# A nanobody against HrsA: review of the interface mutations

The target is HrsA, a heat-responsive suppressor from Gammaproteobacteria, and the binder is a 119-residue nanobody.

Target sequence: MFSKWFKKSSGEDRPSFQADHVITDPDSTTRDQALKFIAQQMHQAGYVGSADAFFSALAERETKDTTGFKDQIATPHAKSRQVKHAGIWVVHFANEIPWETMDERPVKTAVAFAIPLKGGEEAMAPLIAISRANMKQAFRDVLNHGDKETITAAIEDVTGGRA

Starting nanobody: QVKLEESGGGLVQAGRSLRLSCAASEHIFNYMSMGWFRQAPGKERESVAVISWNGRTTSYADSVKGRFTISRDNAKKTLYLQMNSLKPEDTAVYYCAAQFLPDLPPDSWGQGTQVTVSS

Modelled complex:
């Protein structure tokens, strides 16, 4: 029995996170380039309806207050009609990204969230759990330095396998 | 979850003021977006005011703009709601809530404090 083959998500059962959501952005050097890369990846994976519209939502969200955090991590996110499925990406940037942050360090890792306008609490729970985990240095260390397998395991742990 | 405890509710005459407080017990408060929500009898819980972790960004329900002010003191781990020019329609249970990201549902809720505005 090939359980991996049978566990491939359908459009209705699409997980909020999976291992191939851990990616590298090799080229971005500005915040807006980073946000555009994120939106393009989410669109290519079928999580958002329009890359340009979701990029605009991410950029607009930044104008309210920064999503730059500490320890070179940012949490770019937007709640938008473009979001077809709640989604979480971990993006490692090859270049340091200028971004207003709590500790005045540039960003090297984004934990990005696509948030639907109408999501049940079950669909939102993994996003909440990851955002809570990001408040702990040990989890941020995993996000910054972990490989795809290690980050995936940490996310499965903090979400109780619900992502 | 963060433990949140509201205080400052009570019975007040229309046109008067109340100040609600919400105490948190953990340093993680300093990294969270916070909000006040309210629920009147027979109605759904609604957002009243939200404030970012550093206090720079606030938003208010249209029904309270100009009358209510949300603020926070991160050294004391306390959230406040100053409610001026109170109206009978402000009568509700008021809840303090903590959000790790402002666009996500709150992670943690207080037990609520009753505000009753008499005419």
């Amino acid at each position: 029995m090939f359980s991996k083959w049978f566990k491939k998500s359908s459009g209705e059962d699409r997980p909020s996170f999976q291992a191939d959501h851990v990616i590298t952005d090799p080229d971005s050097t500005t915040r807006d380039q980073a946000l555009k890369f994120i939106a393009q990846q989410m669109h290519q994976a079928g999580y958002v309806g329009s890359a340009d519209a979701f990029f605009s939502a991410l950029a607009e969200r930044e104008t309210k207050d920064t999503t730059g955090f500490k320890d070179q991590i940012a949490t770019p996110h937007a709640k938008s009609r473009q979001v077809k499925h709640a989604g979480i990406w971990v993006v490692h940037f090859a270049n340091e990204i200028p971004w207003e942050t709590m500790d005045e360090r540039p960003v090297k890792t984004a934990v990005a969230f696509a948030i639907p306008l109408k999501g049940g609490e079950e669909a939102m729970a993994p996003l909440i759990a990851i955002s809570r985990a990001n408040m702990k240095q040990a989890f941020r260390d995993v996000l910054n330095h972990g490989d795809k397998e290690t980050i995936t395991a940490a996310i499965e742990d903090v979400t109780g396998g619900r992502a | 979850q963060v433990k949140l405890e509201e205080s400052g509710g009570g019975l007040v005459q229309a046109g008067r003021s109340l100040r609600l407080s919400c105490a948190a017990s953990e340093h993680i408060f300093n990294y969270m977006s916070m909000g006040w929500f309210r629920q009147a009898p027979g109605k759904e819980r609604e957002s009243v005011a939200v404030i970012s972790w550093n206090g720079r960004t606030t938003s208010y329900a249209d029904s309270v703009k100009g009358r209510f002010t949300i603020s926070r003191d991160n050294a004391k781990k306390t959230l406040y709601l100053q409610m001026n020019s109170l109206k009978p329609e402000d009568t509700a249970v008021y809840y303090c809530a903590a959000q790790f990201l402002p666009d996500l549902p709150p992670d943690s809720w207080g037990q609520g404090t009753q505000v009753t505005v008499s005419s």

Numbering runs sequentially along each chain, without an antibody scheme. The site spans helices carrying Arg61, Ile128 and Arg132, strands carrying His77 and Phe113, and loops carrying Asp65, Phe69 and Glu100. The nanobody's CDR3 lies against the helices and strands, while CDR1 and CDR2 meet the loops.

All structures and binding effects described here are predictions, not measurements. Each variant mutates the running best, initially the starting nanobody, and is compared with it.

## 1. Positions 30, 33 and 102

With aspartate in place of Asn30, tyrosine in place of Ser33 and methionine in place of Pro102, the predicted effect on binding is favorable. In CDR1, Tyr33 hydrogen-bonds to target Asp65, where serine had no stable contact. In CDR3, methionine rests against target Arg61 and Lys64, whereas proline only grazed Arg61 and His77. Longer reach plausibly helps at both positions, though neither is tested alone. Position 30 stays out of contact. This variant becomes the running best.

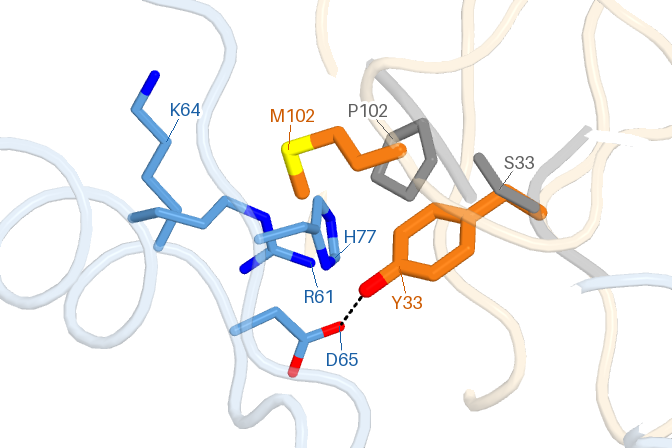
Pro102 to methionine and Ser33 to tyrosine near target Arg61, Lys64, Asp65 and His77, with old side chains gray, new ones orange and target residues blue. Here and below, any dashes link polar atoms that lie close in one sampled model; only those that persist from model to model count as bonds in the text.

## 2. Positions 33, 100 and 104

Leucine in place of Tyr33, tyrosine in place of Phe100 and histidine in place of Leu104 strongly disfavor binding in the model. No reliable bound arrangement emerges, so the new contacts are unknown. Leucine cannot hydrogen-bond to target Asp65, and polar histidine may suit the greasy patch of target Ile115, Leu127 and Ile128 poorly.

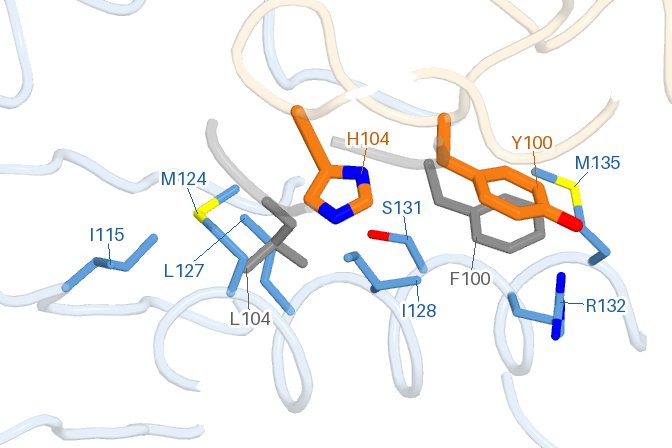
Phe100 to tyrosine and Leu104 to histidine, with target Ile115, Leu127, Ile128, Arg132 and Met135.

## 3. Positions 33, 57 and 101

With phenylalanine in place of Tyr33, valine in place of Thr57 and tyrosine in place of Leu101, predicted engagement wanes. Phe33 still touches target Asp65 but lacks the hydroxyl to bond with it. Tyr101 gains hydrogen bonds to target Thr75 and the Thr67 backbone, yet gives up leucine's contacts with Phe113 and Ser131. In CDR2, Val57 loses a marginal touch on target Lys64. The new polar contacts apparently do not repay the losses.

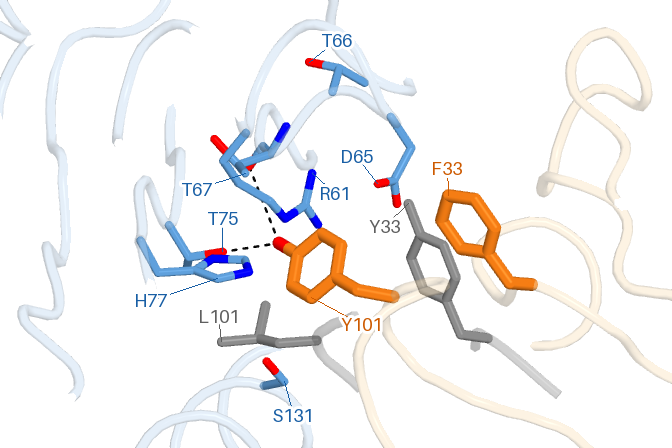
Leu101 to tyrosine and Tyr33 to phenylalanine, with target Asp65, Thr67, Thr75 and His77.

## 4. Positions 31, 57 and 99

Methionine in place of Tyr31, serine in place of Thr57 and isoleucine in place of Gln99 amount to a predicted gain. Met31 keeps tyrosine's packing against target Phe69 and Lys70, though not its Lys70 hydrogen bond or its contact with target Met102. Ser57 settles against target Asp65, and binder Ile28 picks up target Met135. Position 99 makes no lasting contact before or after. These mixed changes do not clearly explain the gain. All three mutations carry forward into the new running best.

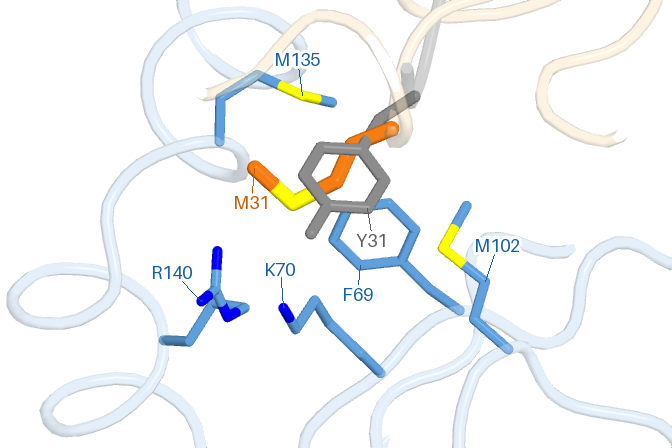
Tyr31 to methionine, with target Phe69, Lys70, Met102 and Met135.

## 5. Positions 101, 105 and 107

With phenylalanine in place of Leu101, glutamate in place of Pro105 and phenylalanine in place of Asp107, predicted binding gets weaker. Glu105 trades packing on target Ile128 for a probably repulsive approach to Glu121. Phe107 forfeits the salt bridge to target Arg132, and Phe101 leaves target Phe113. The nanobody shifts, also breaking the bridge from its Arg56 to target Glu100.

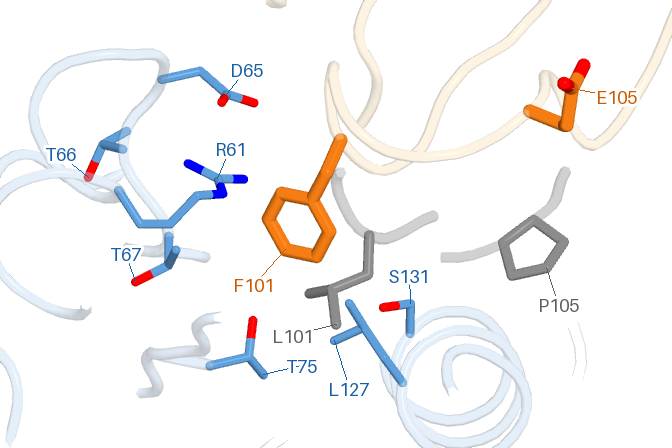
Leu101 to phenylalanine and Pro105 to glutamate, with target Thr67, Thr75, Leu127 and Ser131.

## 6. Positions 33, 100 and 105

For methionine in place of Tyr33, valine in place of Phe100 and tryptophan in place of Pro105, the computed effect is strongly unfavorable. Val100 still lies along the target helix at Ser131, Arg132 and Met135. However, Met33 loses target Asp65, Trp105 loses Ile128, and the binder's Arg56 bridge breaks. A larger hydrophobic side chain evidently does not guarantee more packing.

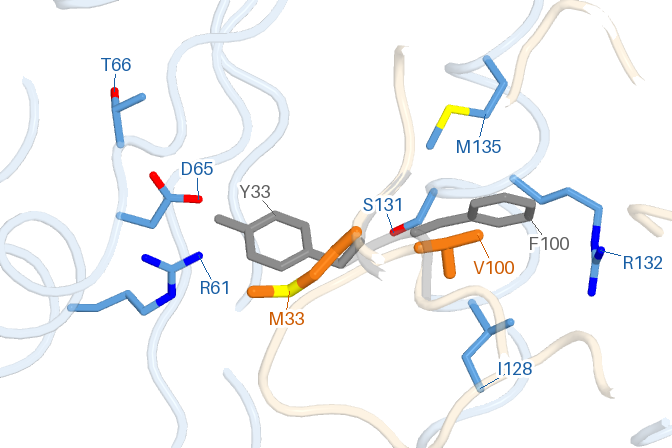
Phe100 to valine and Tyr33 to methionine, with target Asp65, Ile128, Ser131, Arg132 and Met135.

## 7. Positions 31, 101 and 102

Tyrosine in place of Met31, glycine in place of Leu101 and proline in place of Met102 are predicted to disfavor binding. Two of these restore starting residues: Tyr31 regains target Met102, while Pro102 only skims target Arg61 and Asp65. Glycine has no side chain to fill leucine's seat against target Thr75, His77 and Phe113, a plausible cost.

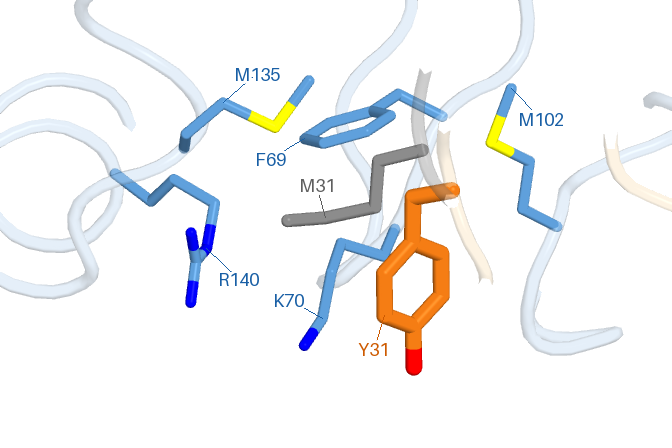
Met31 to tyrosine, with target Phe69, Lys70 and Met102.

## 8. Positions 57, 104 and 105

With lysine in place of Ser57, glycine in place of Leu104 and lysine in place of Pro105, modelled engagement falls sharply. The lysines form salt bridges with target Asp65 and Glu121, respectively. Gly104, however, vacates the hydrophobic patch, and binder Leu101 loses target His77 and Phe113. Exposed charge pairs seem a poor substitute for this packing.

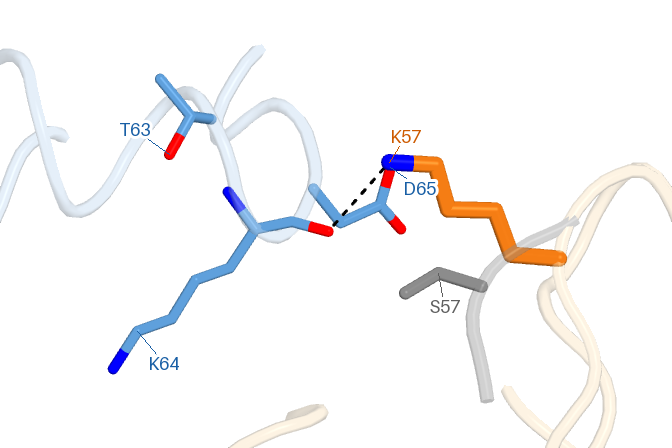
Ser57 to lysine, with target Thr63, Lys64 and Asp65.

## 9. Positions 100, 101 and 104

I read tyrosine in place of Phe100, alanine in place of Leu101 and phenylalanine in place of Leu104 as a predicted loss. Both new rings keep their predecessors' contacts and add more, with Phe104 reaching target Phe113, Met124 and Ser131. Ala101, though, only brushes target His77, and binder Asp103 leaves target Lys79. The shrunken position 101 may mask any benefit from the rings.

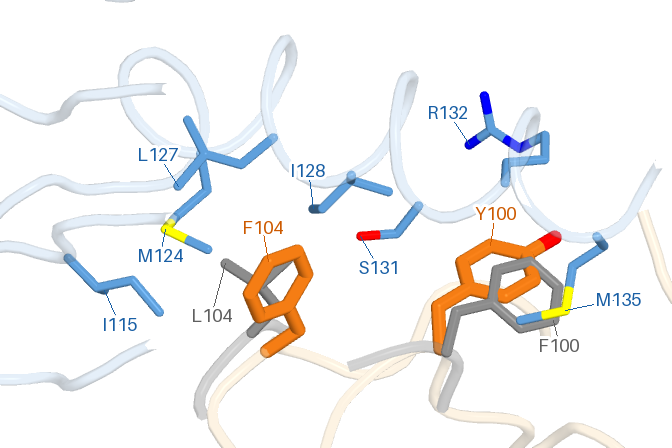
Leu104 to phenylalanine and Phe100 to tyrosine, with target Ile115, Met124, Leu127, Ile128 and Ser131.

## 10. Positions 52, 53 and 107

Leucine in place of Ser52, isoleucine in place of Trp53 and threonine in place of Asp107 are expected to weaken binding. In CDR2, Leu52 makes fuller contact with target Asp65 as Ser57 loses it, and Ile53 retains little of tryptophan's contact with target Met102. Thr107 touches target Ile128 but offers no charge to pair with Arg132.

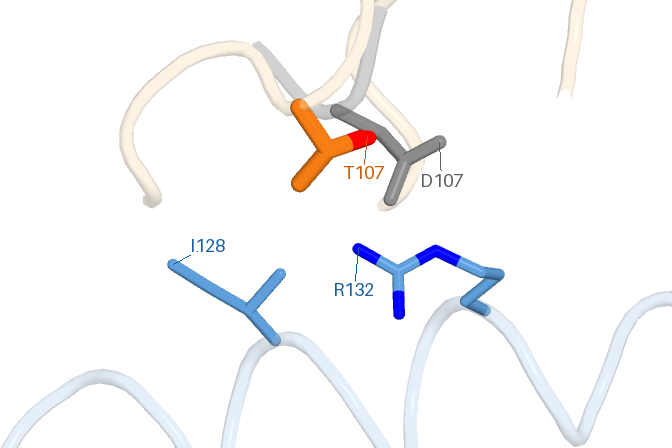
Asp107 to threonine, with target Ile128 and Arg132.

## 11. Positions 33, 101 and 104

Lysine in place of Tyr33, asparagine in place of Leu101 and methionine in place of Leu104 have a markedly unfavorable predicted effect. Lys33 forms a salt bridge with target Asp65, and Asn101 hydrogen-bonds to target His77. Meanwhile, position 101 loses target Phe113, and Met104 exchanges Ile115 for Met124. Losing nonpolar contact with the strands may outweigh the polar gains.

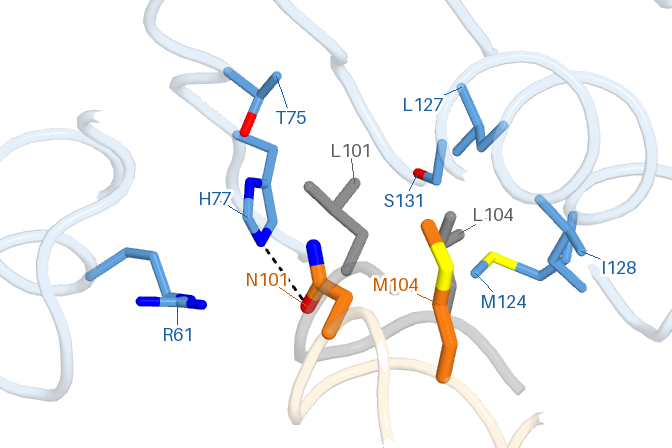
Leu104 to methionine and Leu101 to asparagine, with target His77, Met124, Leu127 and Ile128.

## 12. Positions 52, 100 and 102

Asparagine in place of Ser52, methionine in place of Phe100 and serine in place of Met102 disfavor binding in the prediction. Asn52 and Ser102 hydrogen-bond to target Asp65 and Arg61, respectively. Met100 keeps target Met135 but leaves Ser131 and Arg132 for Phe69 and Asn134, while binder Met31 loses target Phe69 and Lys70. This rearranged packing may be the cost.

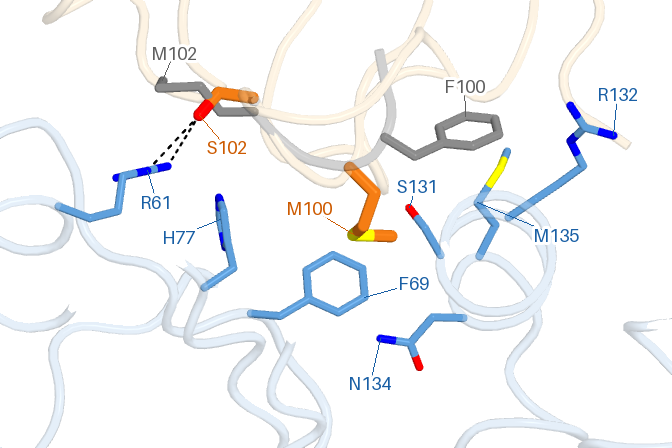
Phe100 to methionine and Met102 to serine, with target Arg61, Phe69, Asn134 and Met135.

## 13. Positions 31, 57 and 107

With glutamate in place of Met31, aspartate in place of Ser57 and tyrosine in place of Asp107, computed engagement drops steeply. Glu31 keeps methionine's packing and adds a salt bridge to target Lys70. Asp57, however, puts a negative charge beside target Asp65, and Tyr107 replaces the bridge to target Arg132 with a hydrogen bond and packing. Both changes plausibly spoil the charge match.

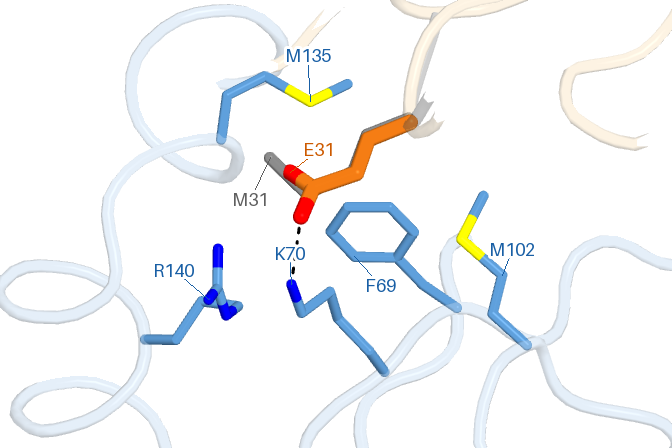
Met31 to glutamate, with target Phe69 and Lys70.

## 14. Positions 33, 104 and 107

Tryptophan in place of Tyr33, alanine in place of Leu104 and tyrosine in place of Asp107 add up to a large predicted loss. Trp33 preserves a hydrogen bond to target Asp65. Ala104 reaches only Ile128 of the target's hydrophobic patch, and Tyr107 again meets target Arg132 without a salt bridge, making these two the likelier causes.

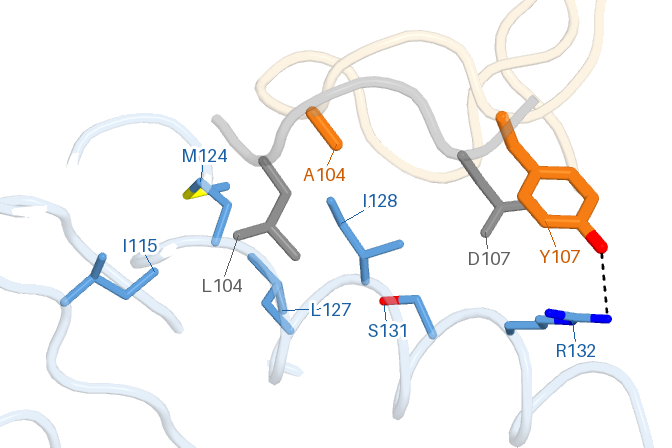
Leu104 to alanine and Asp107 to tyrosine, with target Ile115, Leu127, Ile128 and Arg132.

## 15. Positions 100, 103 and 107

With tyrosine in place of Phe100, lysine in place of Asp103 and serine in place of Asp107, binding is predicted to be much weaker. Tyr100 keeps the same helix contacts, but the salt bridges to target Arg61 and Arg132 both vanish. Lys103 also brings positive charge beside target Arg61 and Lys79, which probably compounds the loss.

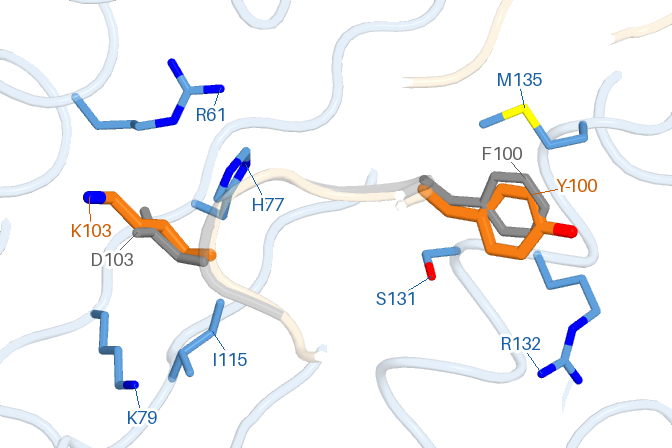
Asp103 to lysine and Phe100 to tyrosine, with target Arg61, His77, Lys79, Arg132 and Met135.

## 16. Positions 104, 105 and 107

For methionine in place of Leu104, phenylalanine in place of Pro105 and asparagine in place of Asp107, the modelled effect is unfavorable. Met104 keeps target Ile115 and turns toward Lys79, while Phe105 covers target Met124, Leu127 and Ile128. The patch stays occupied, so suspicion falls on Asn107, which resembles aspartate in size but is uncharged and scarcely meets target Arg132.

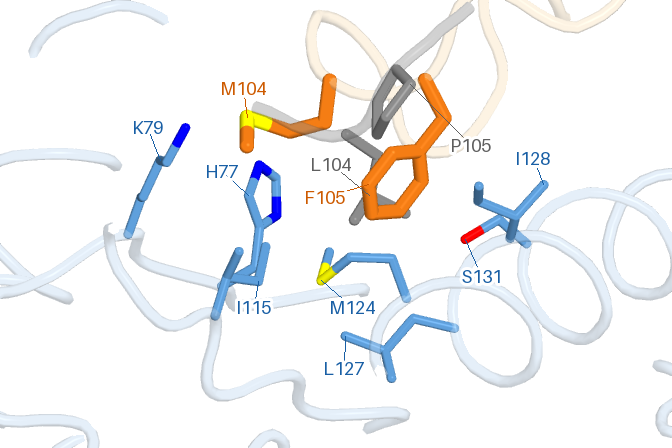
Leu104 to methionine and Pro105 to phenylalanine, with target Lys79, Ile115, Met124, Leu127 and Ile128.

## The final design and what HrsA wants

Variant 4 is the best overall, with a confidently modelled interface and better predicted binding than the start. It carries Asp30, Met31, Tyr33, Ser57, Ile99 and Met102.

Final nanobody: QVKLEESGGGLVQAGRSLRLSCAASEHIFDMMYMGWFRQAPGKERESVAVISWNGRSTSYADSVKGRFTISRDNAKKTLYLQMNSLKPEDTAVYYCAAIFLMDLPPDSWGQGTQVTVSS

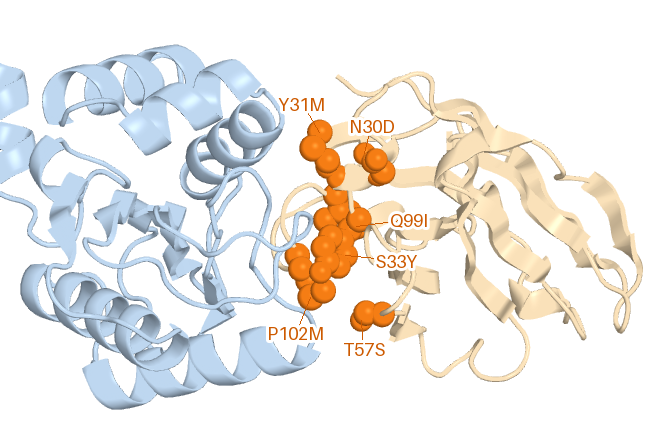
The final complex, with the target pale blue, the nanobody pale orange and side chains that differ from the start as orange spheres.

Because mutations always come in groups, individual preferences are inferences. The predictions favor a hydrophobic CDR3: Leu101 against target Thr75, His77 and Phe113, Leu104 against Ile115, Leu127 and Ile128, Phe100 along the helix at Ser131 to Met135, and Pro105 on Ile128. They also favor acidic side chains at binder positions 103 and 107, paired with target Arg61 and Arg132, with binder Met102 lying against Arg61.

At the target's loops, the favored design offers Tyr33 as a hydrogen-bond donor to Asp65, with small, neutral Ser57 alongside. Binder Met31 covers target Phe69 and Lys70, Trp53 covers target Met102, and Arg56 pairs with target Glu100.

The predictions argue against small or polar residues at binder positions 101 and 104, aromatic rings at 101, removing either CDR3 aspartate, and placing acids near target Asp65 or Glu121. In these variants, new salt bridges and hydrogen bonds never make up for lost CDR3 packing.